# A nanobody against a Pseudomonas needle protein co-chaperone

The target is an EscG/YscG/SsaH family type III secretion system needle protein co-chaperone from Pseudomonas.

Target sequence: MNFNYQEMLRIIRSASFNDEMASELLLELGRHAPACDLAYRFLDIAGHMSAEAKSLAALYQPMAAEKVSSPRN

Starting nanobody, numbered sequentially along the chain: QVQLVESGGGLVQPGGSLRLSCAASRSISDLFAVGWYRQAPGKERESVASHYVRGIIVYADSVKGRFTISRDNAKNTVYLQMNSLKPEDTAVYYCTTKLRTGPDNSWGQGTQVTVSS

Predicted starting complex, target first:
């Protein structure tokens, strides 16, 4: 399978978006949780996914900004 | 790498109030969560109050209605207002952050709160 730089960028962007969406859902579950132990569980996972989403976004931005030449390295 | 310094502890009588402060070395506006934990002698450390993004706040059942956590992003400071203090609230209080997982949390030396007649 040939490497596709643009497909990789698309996958990274999609993964970042999905992690952020999941984090937001978990934040709302934590906000409405009936018990504090359950709230902490949701909010801990939300934090983990939010951090992952940000890491993926930070990877994406400089890669998307590279010039038109194909990535070779 | 956020450095957190707690202050405001002391000796108070039951029914009294204290306000704890937690000064951060970097901006707290980007942190997912900041909070207060406490540890009494011979007991495990327990969460007291946590302030998450989106204004989400969680309190331990034992302090609901008596303690209030707040943030001042401009001063990079987190506060814990403790009212109606009880002898059971006697502990060392620690400020901490949650970034990803537990290993990223920093713990200072804490501030002692003693509630006694």
């Amino acid at each position: 399978m040939n490497f596709n730089y643009q497909e990789m960028l698309r996958i990274i962007r999609s993964a970042s978006f999905n992690d952020e969406m999941a984090s937001e859902l978990l934040l709302e579950l934590g906000r409405h949780a009936p018990a504090c132990d359950l709230a902490y569980r949701f909010l801990d996972i939300a934090g983990h996914m939010s951090a992952e989403a940000k890491s993926l976004a930070a990877l994406y931005q400089p890669m998307a900004a590279e010039k038109v030449s194909s990535p070779r390295n | 790498q956020v450095q957190l310094v707690e202050s405001g502890g002391g000796l108070v009588q039951p029914g009294g109030s204290l306000r704890l402060s937690c000064a951060a070395s970097r901006s707290i506006s980007d942190l997912f969560a900041v909070g207060w934990y406490r540890q009494a002698p011979g007991k495990e450390r327990e969460s007291v109050a946590s302030h998450y993004v989106r204004g989400i706040i969680v309190y331990a059942d034992s302090v609901k209605g008596r303690f209030t956590i707040s943030r001042d992003n401009a001063k990079n400071t987190v506060y814990l207002q403790m009212n109606s203090l009880k002898p059971e609230d006697t502990a060392v209080y620690y400020c901490t952050t949650k970034l990803r997982t537990g290993p990223d949390n920093s713990w200072g030396q804490g501030t002692q709160v003693t509630v006694s007649s």

All structures and effects on binding are computed, and none is measured by experiment.

## The three CDR loops

The first round combines four binder mutations: Ser29 to Phe, Ala33 to Phe, Tyr52 to Phe and Leu99 to Arg. Together they are predicted to impair binding severely. In the starting design, CDR1 residues Ser29 and Ala33 make no lasting contact, Tyr52 in CDR2 rests on target Leu43, and Leu99 in CDR3 grazes target Gly47. The variant cannot be placed reliably on the target, and no single mutation can be blamed. The starting design remains the reference, the best design so far.

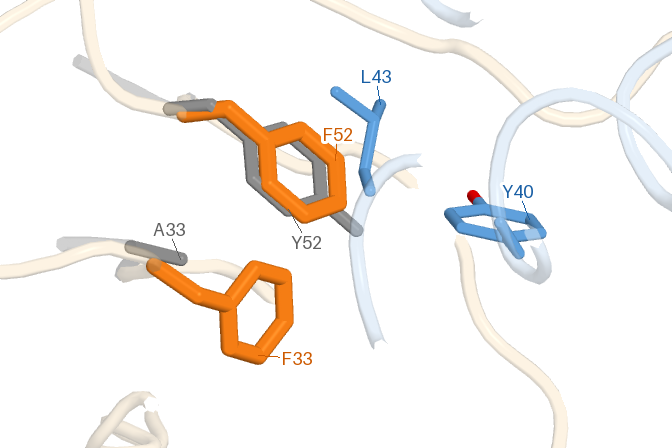
Tyr52 to Phe and Ala33 to Phe, laid onto the earlier pose, with old side chains gray, new ones orange, and target Tyr40 and Leu43 blue. Each close-up shows one of several predicted models, with close polar atoms joined by dashes; the text follows the consensus of the predictions, so the two can differ.

Incorporating Tyr52 to Phe, Gly55 to Asp, Lys98 to Arg and Pro103 to Thr in the second round is expected to boost affinity. Phe52 keeps the contact with target Leu43 and adds the ring of Tyr40. Where Lys98 had no steady partner, Arg98 in CDR3 forms a salt bridge with target Asp44 and a hydrogen bond to its backbone. Asp55 and Thr103, at previously unengaged positions, brush target Arg31 and His48 respectively.

Elsewhere, binder Ser50 gains packing and a hydrogen bond with target Tyr40, and binder Arg100 reaches target Lys54, while binder Phe32 loses target Ser50. The new charge pair and the closer fit around Tyr40 are plausible sources of the gain, though no mutation is tested alone. All four are carried forward in the new reference.

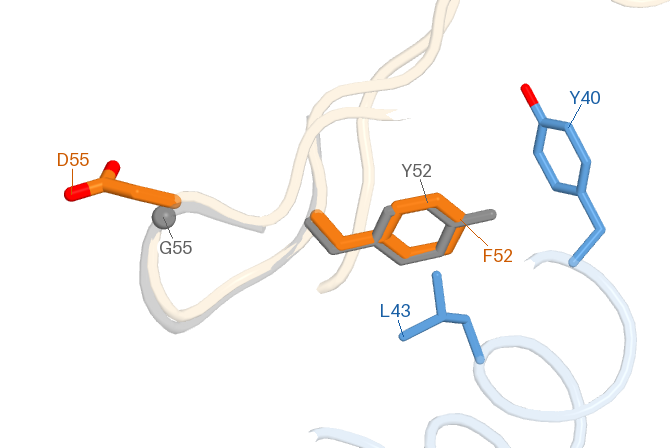
Tyr52 to Phe and Gly55 to Asp, with target Tyr40 and Leu43.

## The surface around target Leu27 and Leu43

Carrying Arg54 to Tyr, the binder is predicted to bind far worse than the reference. Arg54 in CDR2 pairs with target Glu24 and makes a backbone hydrogen bond to target Arg31. Tyrosine cannot supply the positive charge, and its rigid ring may fit poorly here. No dependable bound structure emerges.

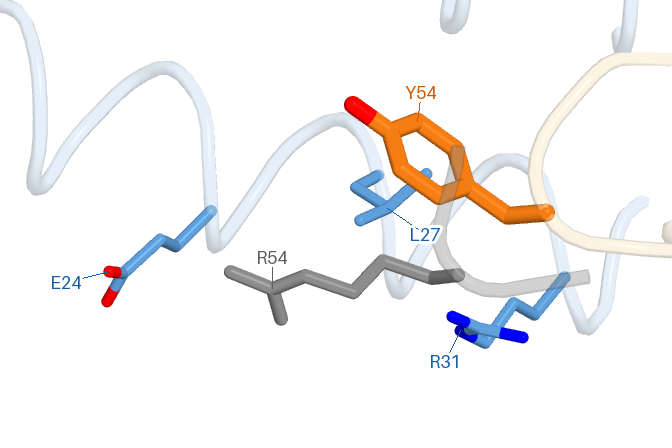
Arg54 to Tyr, with target Glu24, Leu27 and Arg31.

The next round joins Phe32 to Arg, Asp55 to Ser, Arg100 to Val and Thr103 to Asn, and it sharply impairs modelled binding. In the reference, Phe32 in CDR1 lies against target Leu27, Ala46 and Gly47, Arg100 meets target Lys54, and the other two make only glancing contacts. Putting a charge on the nonpolar patch under Phe32 is a likely cost, but four simultaneous mutations and an uncertain pose leave the cause open.

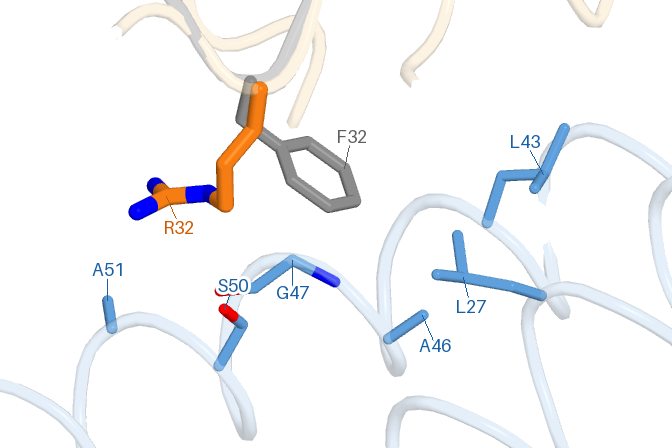
Phe32 to Arg, laid onto the earlier pose, with target Leu27, Leu43, Ala46 and Gly47.

Incorporating Phe32 to Tyr, Phe52 to Trp, Val53 to Phe and Tyr59 to Glu is expected to reduce affinity. Tyr32 hydrogen-bonds to the backbone of target Leu43 and Gly47 and still covers Gly47, but gives up Leu27 and Ala46. Phe53 also loses the hold that valine had on Leu27. Trp52 adds target Asp44 to its contacts, and Glu59, like the tyrosine before it, only skims target Cys36.

Binder Val58 and Thr101 lose their packing on target Tyr40 and Lys54 respectively, and binder Arg100 sits near the like charge of Lys54. The new hydrogen bonds apparently do not repay these costs.

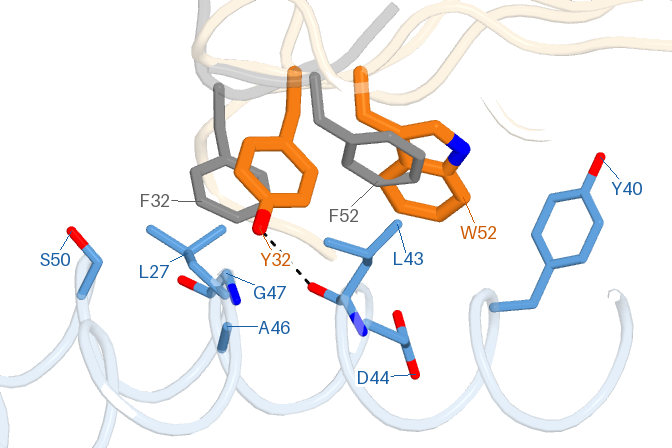
Phe32 to Tyr and Phe52 to Trp, with target Leu27, Tyr40, Leu43, Asp44, Ala46 and Gly47.

With Ile56 to Leu, the binder is computed to bind far worse than the reference. Ile56 in CDR2 nestles among target Leu27, Arg31 and Leu43, whereas the leucine variant finds no convincing placement. The two side chains share size and nonpolar character but branch at different carbons, which suggests that this site is sensitive to shape.

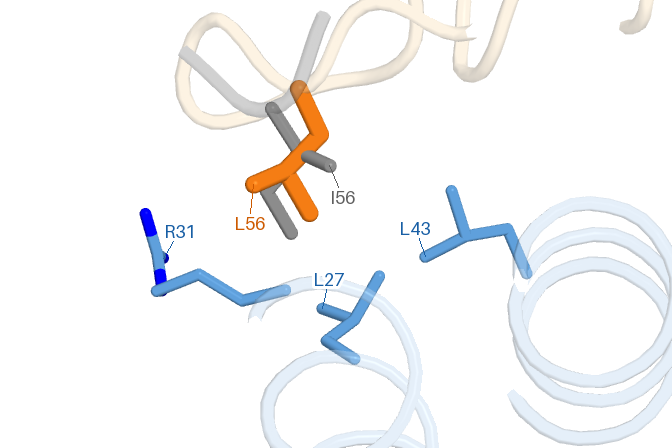
Ile56 to Leu, with target Leu27, Arg31 and Leu43.

Phe32 to Leu, made alone, greatly weakens predicted binding. The reference ring covers target Leu27, Ala46 and Gly47, and without it the complex cannot be modelled with confidence. Alanine and glycine leave a shallow stretch on a helix, which a broad, flat ring probably covers better than a smaller, branched chain.

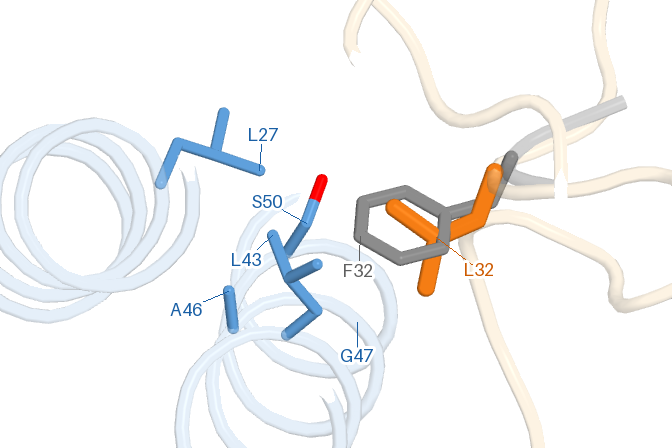
Phe32 to Leu, laid onto the earlier pose, with target Leu27, Leu43, Ala46 and Gly47.

## The helix face bearing target Tyr40 and Asp44

Incorporating Ser50 to Asp in the binder's CDR2 is expected to reduce affinity steeply. Aspartate still lies against target Tyr40 but loses the serine's hydrogen bond, and binder Thr101 parts from target Lys54. A hydroxyl can donate a hydrogen bond and a carboxylate cannot, so the mutation may leave a partly buried charge without a partner.

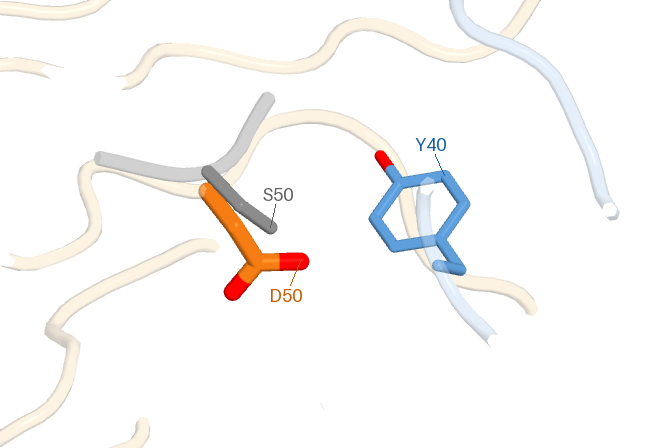
Ser50 to Asp, with target Tyr40.

Carrying Thr101 to Val in CDR3, the binder is predicted to bind worse than the reference. Replacing a hydroxyl with a methyl shifts the pose, and the residue moves from target Lys54 to Asp44, Gly47 and His48. Binder Phe32 comes away from target Leu27 and Ala46, and framework Ser47 from target Tyr40. The local gain in packing seems to cost more elsewhere.

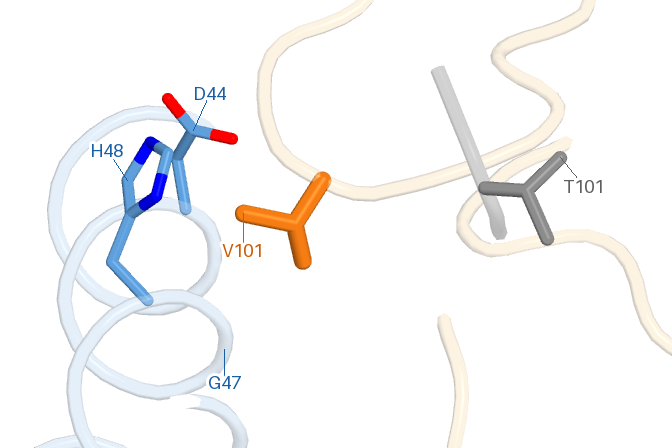
Thr101 to Val, with the old binder laid onto the new pose beside target Asp44, Gly47 and His48.

Arg98 to Tyr severely impairs computed binding. The salt bridge and hydrogen bond to target Asp44 both disappear, tyrosine finds no stable partner, and binder Arg100 loses target Lys54. This supports the view that arginine's charge and reach matter here.

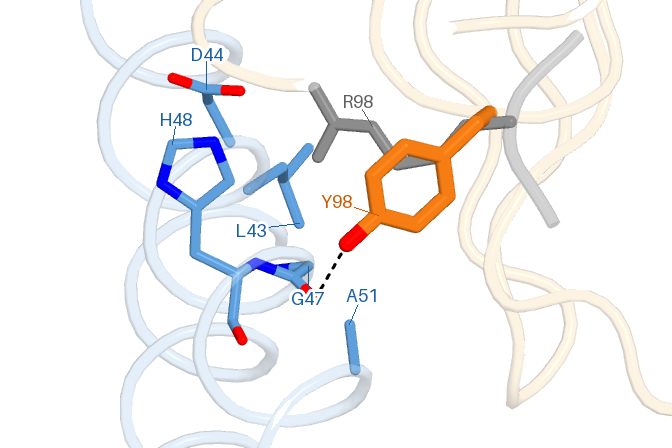
Arg98 to Tyr, with target Leu43, Asp44, Gly47, His48 and Ala51.

## The CDR2 contacts

Incorporating Arg54 to Gly is expected to lower affinity. The backbone hydrogen bond to target Arg31 survives, but the salt bridge to Glu24 goes with the side chain. The loss is milder than with tyrosine, suggesting that removing the charge is one penalty and adding a bulky ring another.

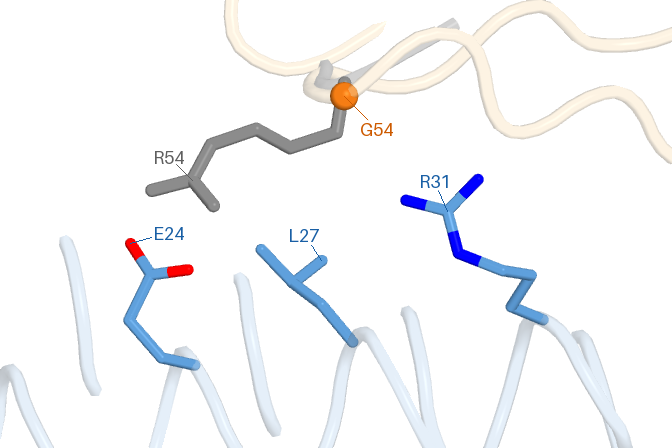
Arg54 to Gly, with target Glu24, Leu27 and Arg31.

With Ile56 to Asp, the binder is modelled to bind far worse than the reference. Isoleucine's fit against target Leu27, Arg31 and Leu43 gives way to an unresolved pose. Although Arg31 might look like a partner for aspartate, the two leucines probably make the site inhospitable to a charge.

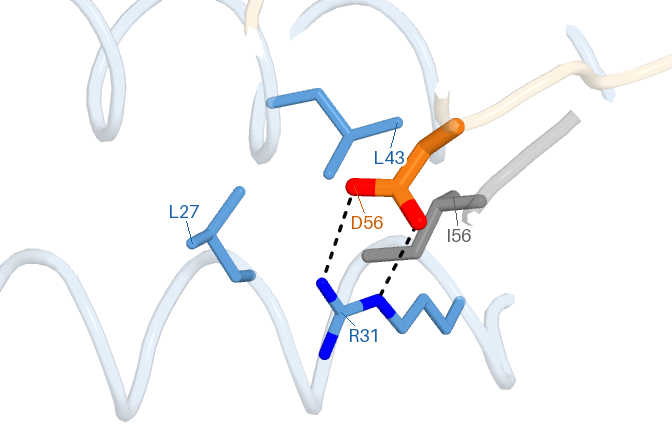
Ile56 to Asp, with target Leu27, Arg31 and Leu43.

Val58 to Lys brings a large drop in predicted binding. Valine sits against target Cys36, Ala39 and Tyr40. Lysine keeps Tyr40 but leaves the other two, lying along target Arg31 and Leu43 and hydrogen-bonding to the backbone of Gly30 and Arg31. These bonds presumably fail to offset the loss of a compact nonpolar fit and the cost of bringing a positive charge near Arg31.

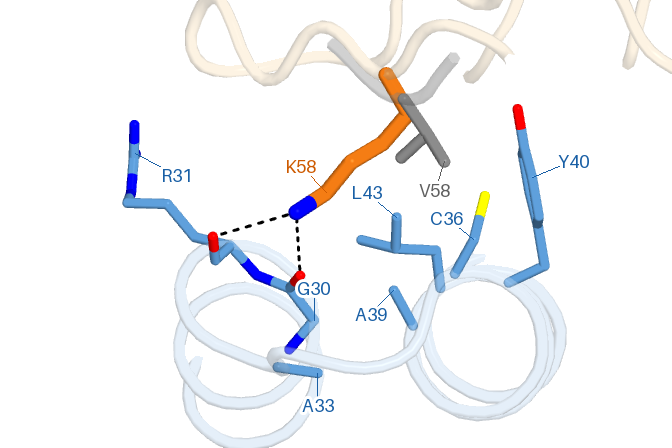
Val58 to Lys, with target Gly30, Arg31, Cys36, Ala39, Tyr40 and Leu43.

## CDR1 and its CDR2 neighbors

Incorporating Ala33 to Phe is expected to boost affinity. Neither side chain holds a steady contact with the target, but neighboring Phe32 gains target Leu43, while binder Arg98 loses its hydrogen bond to the Asp44 backbone and keeps the salt bridge. The larger residue may help position the loop, although the contacts do not fully explain the gain. Part of the unfavorable set in the first round, this mutation now joins the reference.

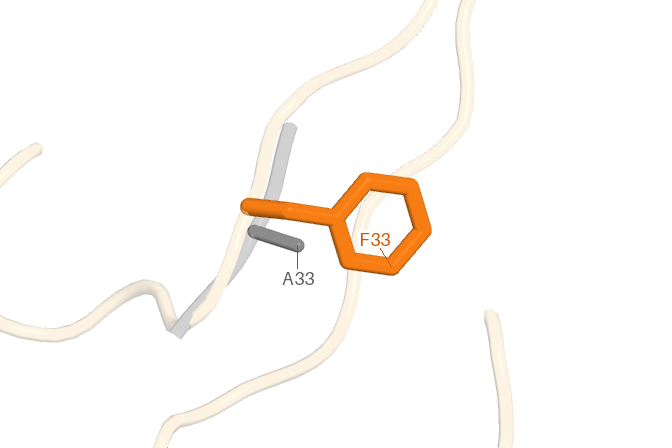
Ala33 to Phe, with no target residue close enough to be drawn.

Carrying Ile56 to Pro, the binder is predicted to bind far worse than this new reference. No trustworthy pose remains. Proline constrains the backbone and is unlikely to fill isoleucine's place among target Leu27, Arg31 and Leu43. Together with leucine and aspartate, it points to a need for both nonpolar character and a particular shape.

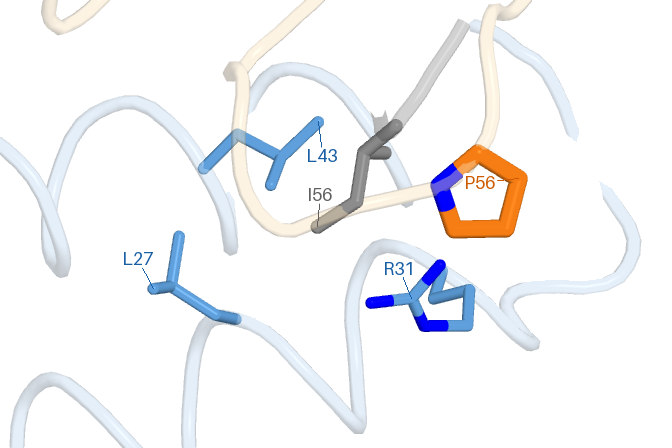
Ile56 to Pro, laid onto the earlier pose, with target Leu27, Arg31 and Leu43.

Arg54 to Lys leaves predicted binding about where it was. Lysine reproduces what arginine does in the current reference: the salt bridge with target Glu24, packing against Leu27 and the backbone hydrogen bond to Arg31. Set beside tyrosine and glycine, this suggests that a positive charge on a long, flexible chain is what counts. The reference keeps Arg54.

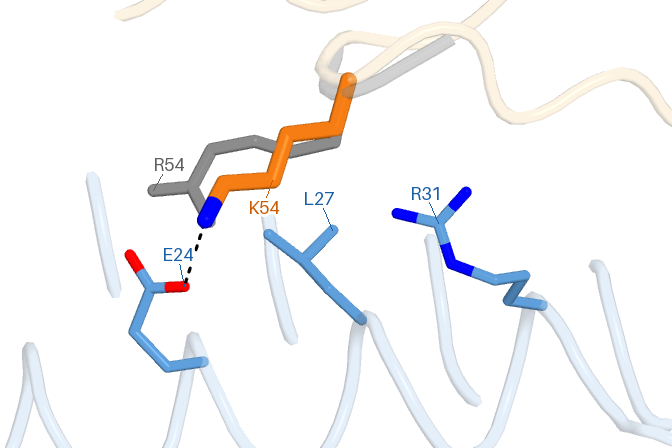
Arg54 to Lys, with target Glu24, Leu27 and Arg31.

## The whole interface

The best design carries Ala33 to Phe, Tyr52 to Phe, Gly55 to Asp, Lys98 to Arg and Pro103 to Thr. It is predicted to bind far better than the starting nanobody, with moderate confidence in the modelled interface.

Final sequence: QVQLVESGGGLVQPGGSLRLSCAASRSISDLFFVGWYRQAPGKERESVASHFVRDIIVYADSVKGRFTISRDNAKNTVYLQMNSLKPEDTAVYYCTTRLRTGTDNSWGQGTQVTVSS

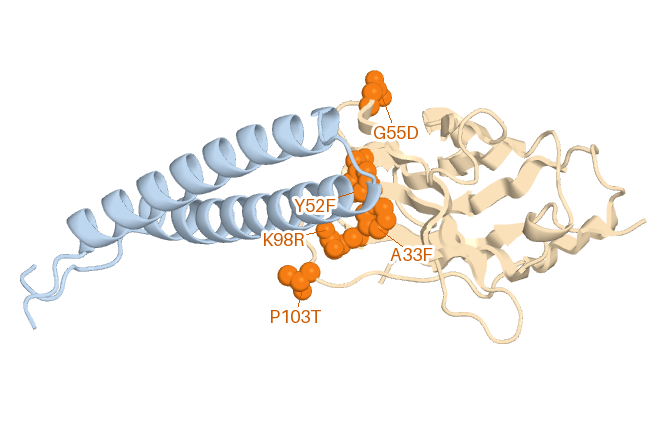
The final complex, with the target pale blue, the binder pale orange and side chains that differ from the start as orange spheres.

The predictions favor a binder with a closely fitted nonpolar center: Phe32 over target Leu27, Leu43, Ala46 and Gly47, Ile56 among Leu27, Arg31 and Leu43, and compact Val58 against Cys36, Ala39 and Tyr40. Target Tyr40 also takes a hydrogen bond from the binder's small, neutral Ser50 and packing from Phe52, whose own contribution is not isolated. Phe33 appears to help indirectly. Around this center, long positive side chains are favored, with arginine or lysine at binder position 54 for target Glu24 and arginine at 98 for target Asp44.

The predictions disfavor charges in the center, removal of either salt bridge, and new hydrogen bonds gained at the expense of nonpolar packing. Even conservative substitutions are disfavored at binder positions 32, 56 and 101.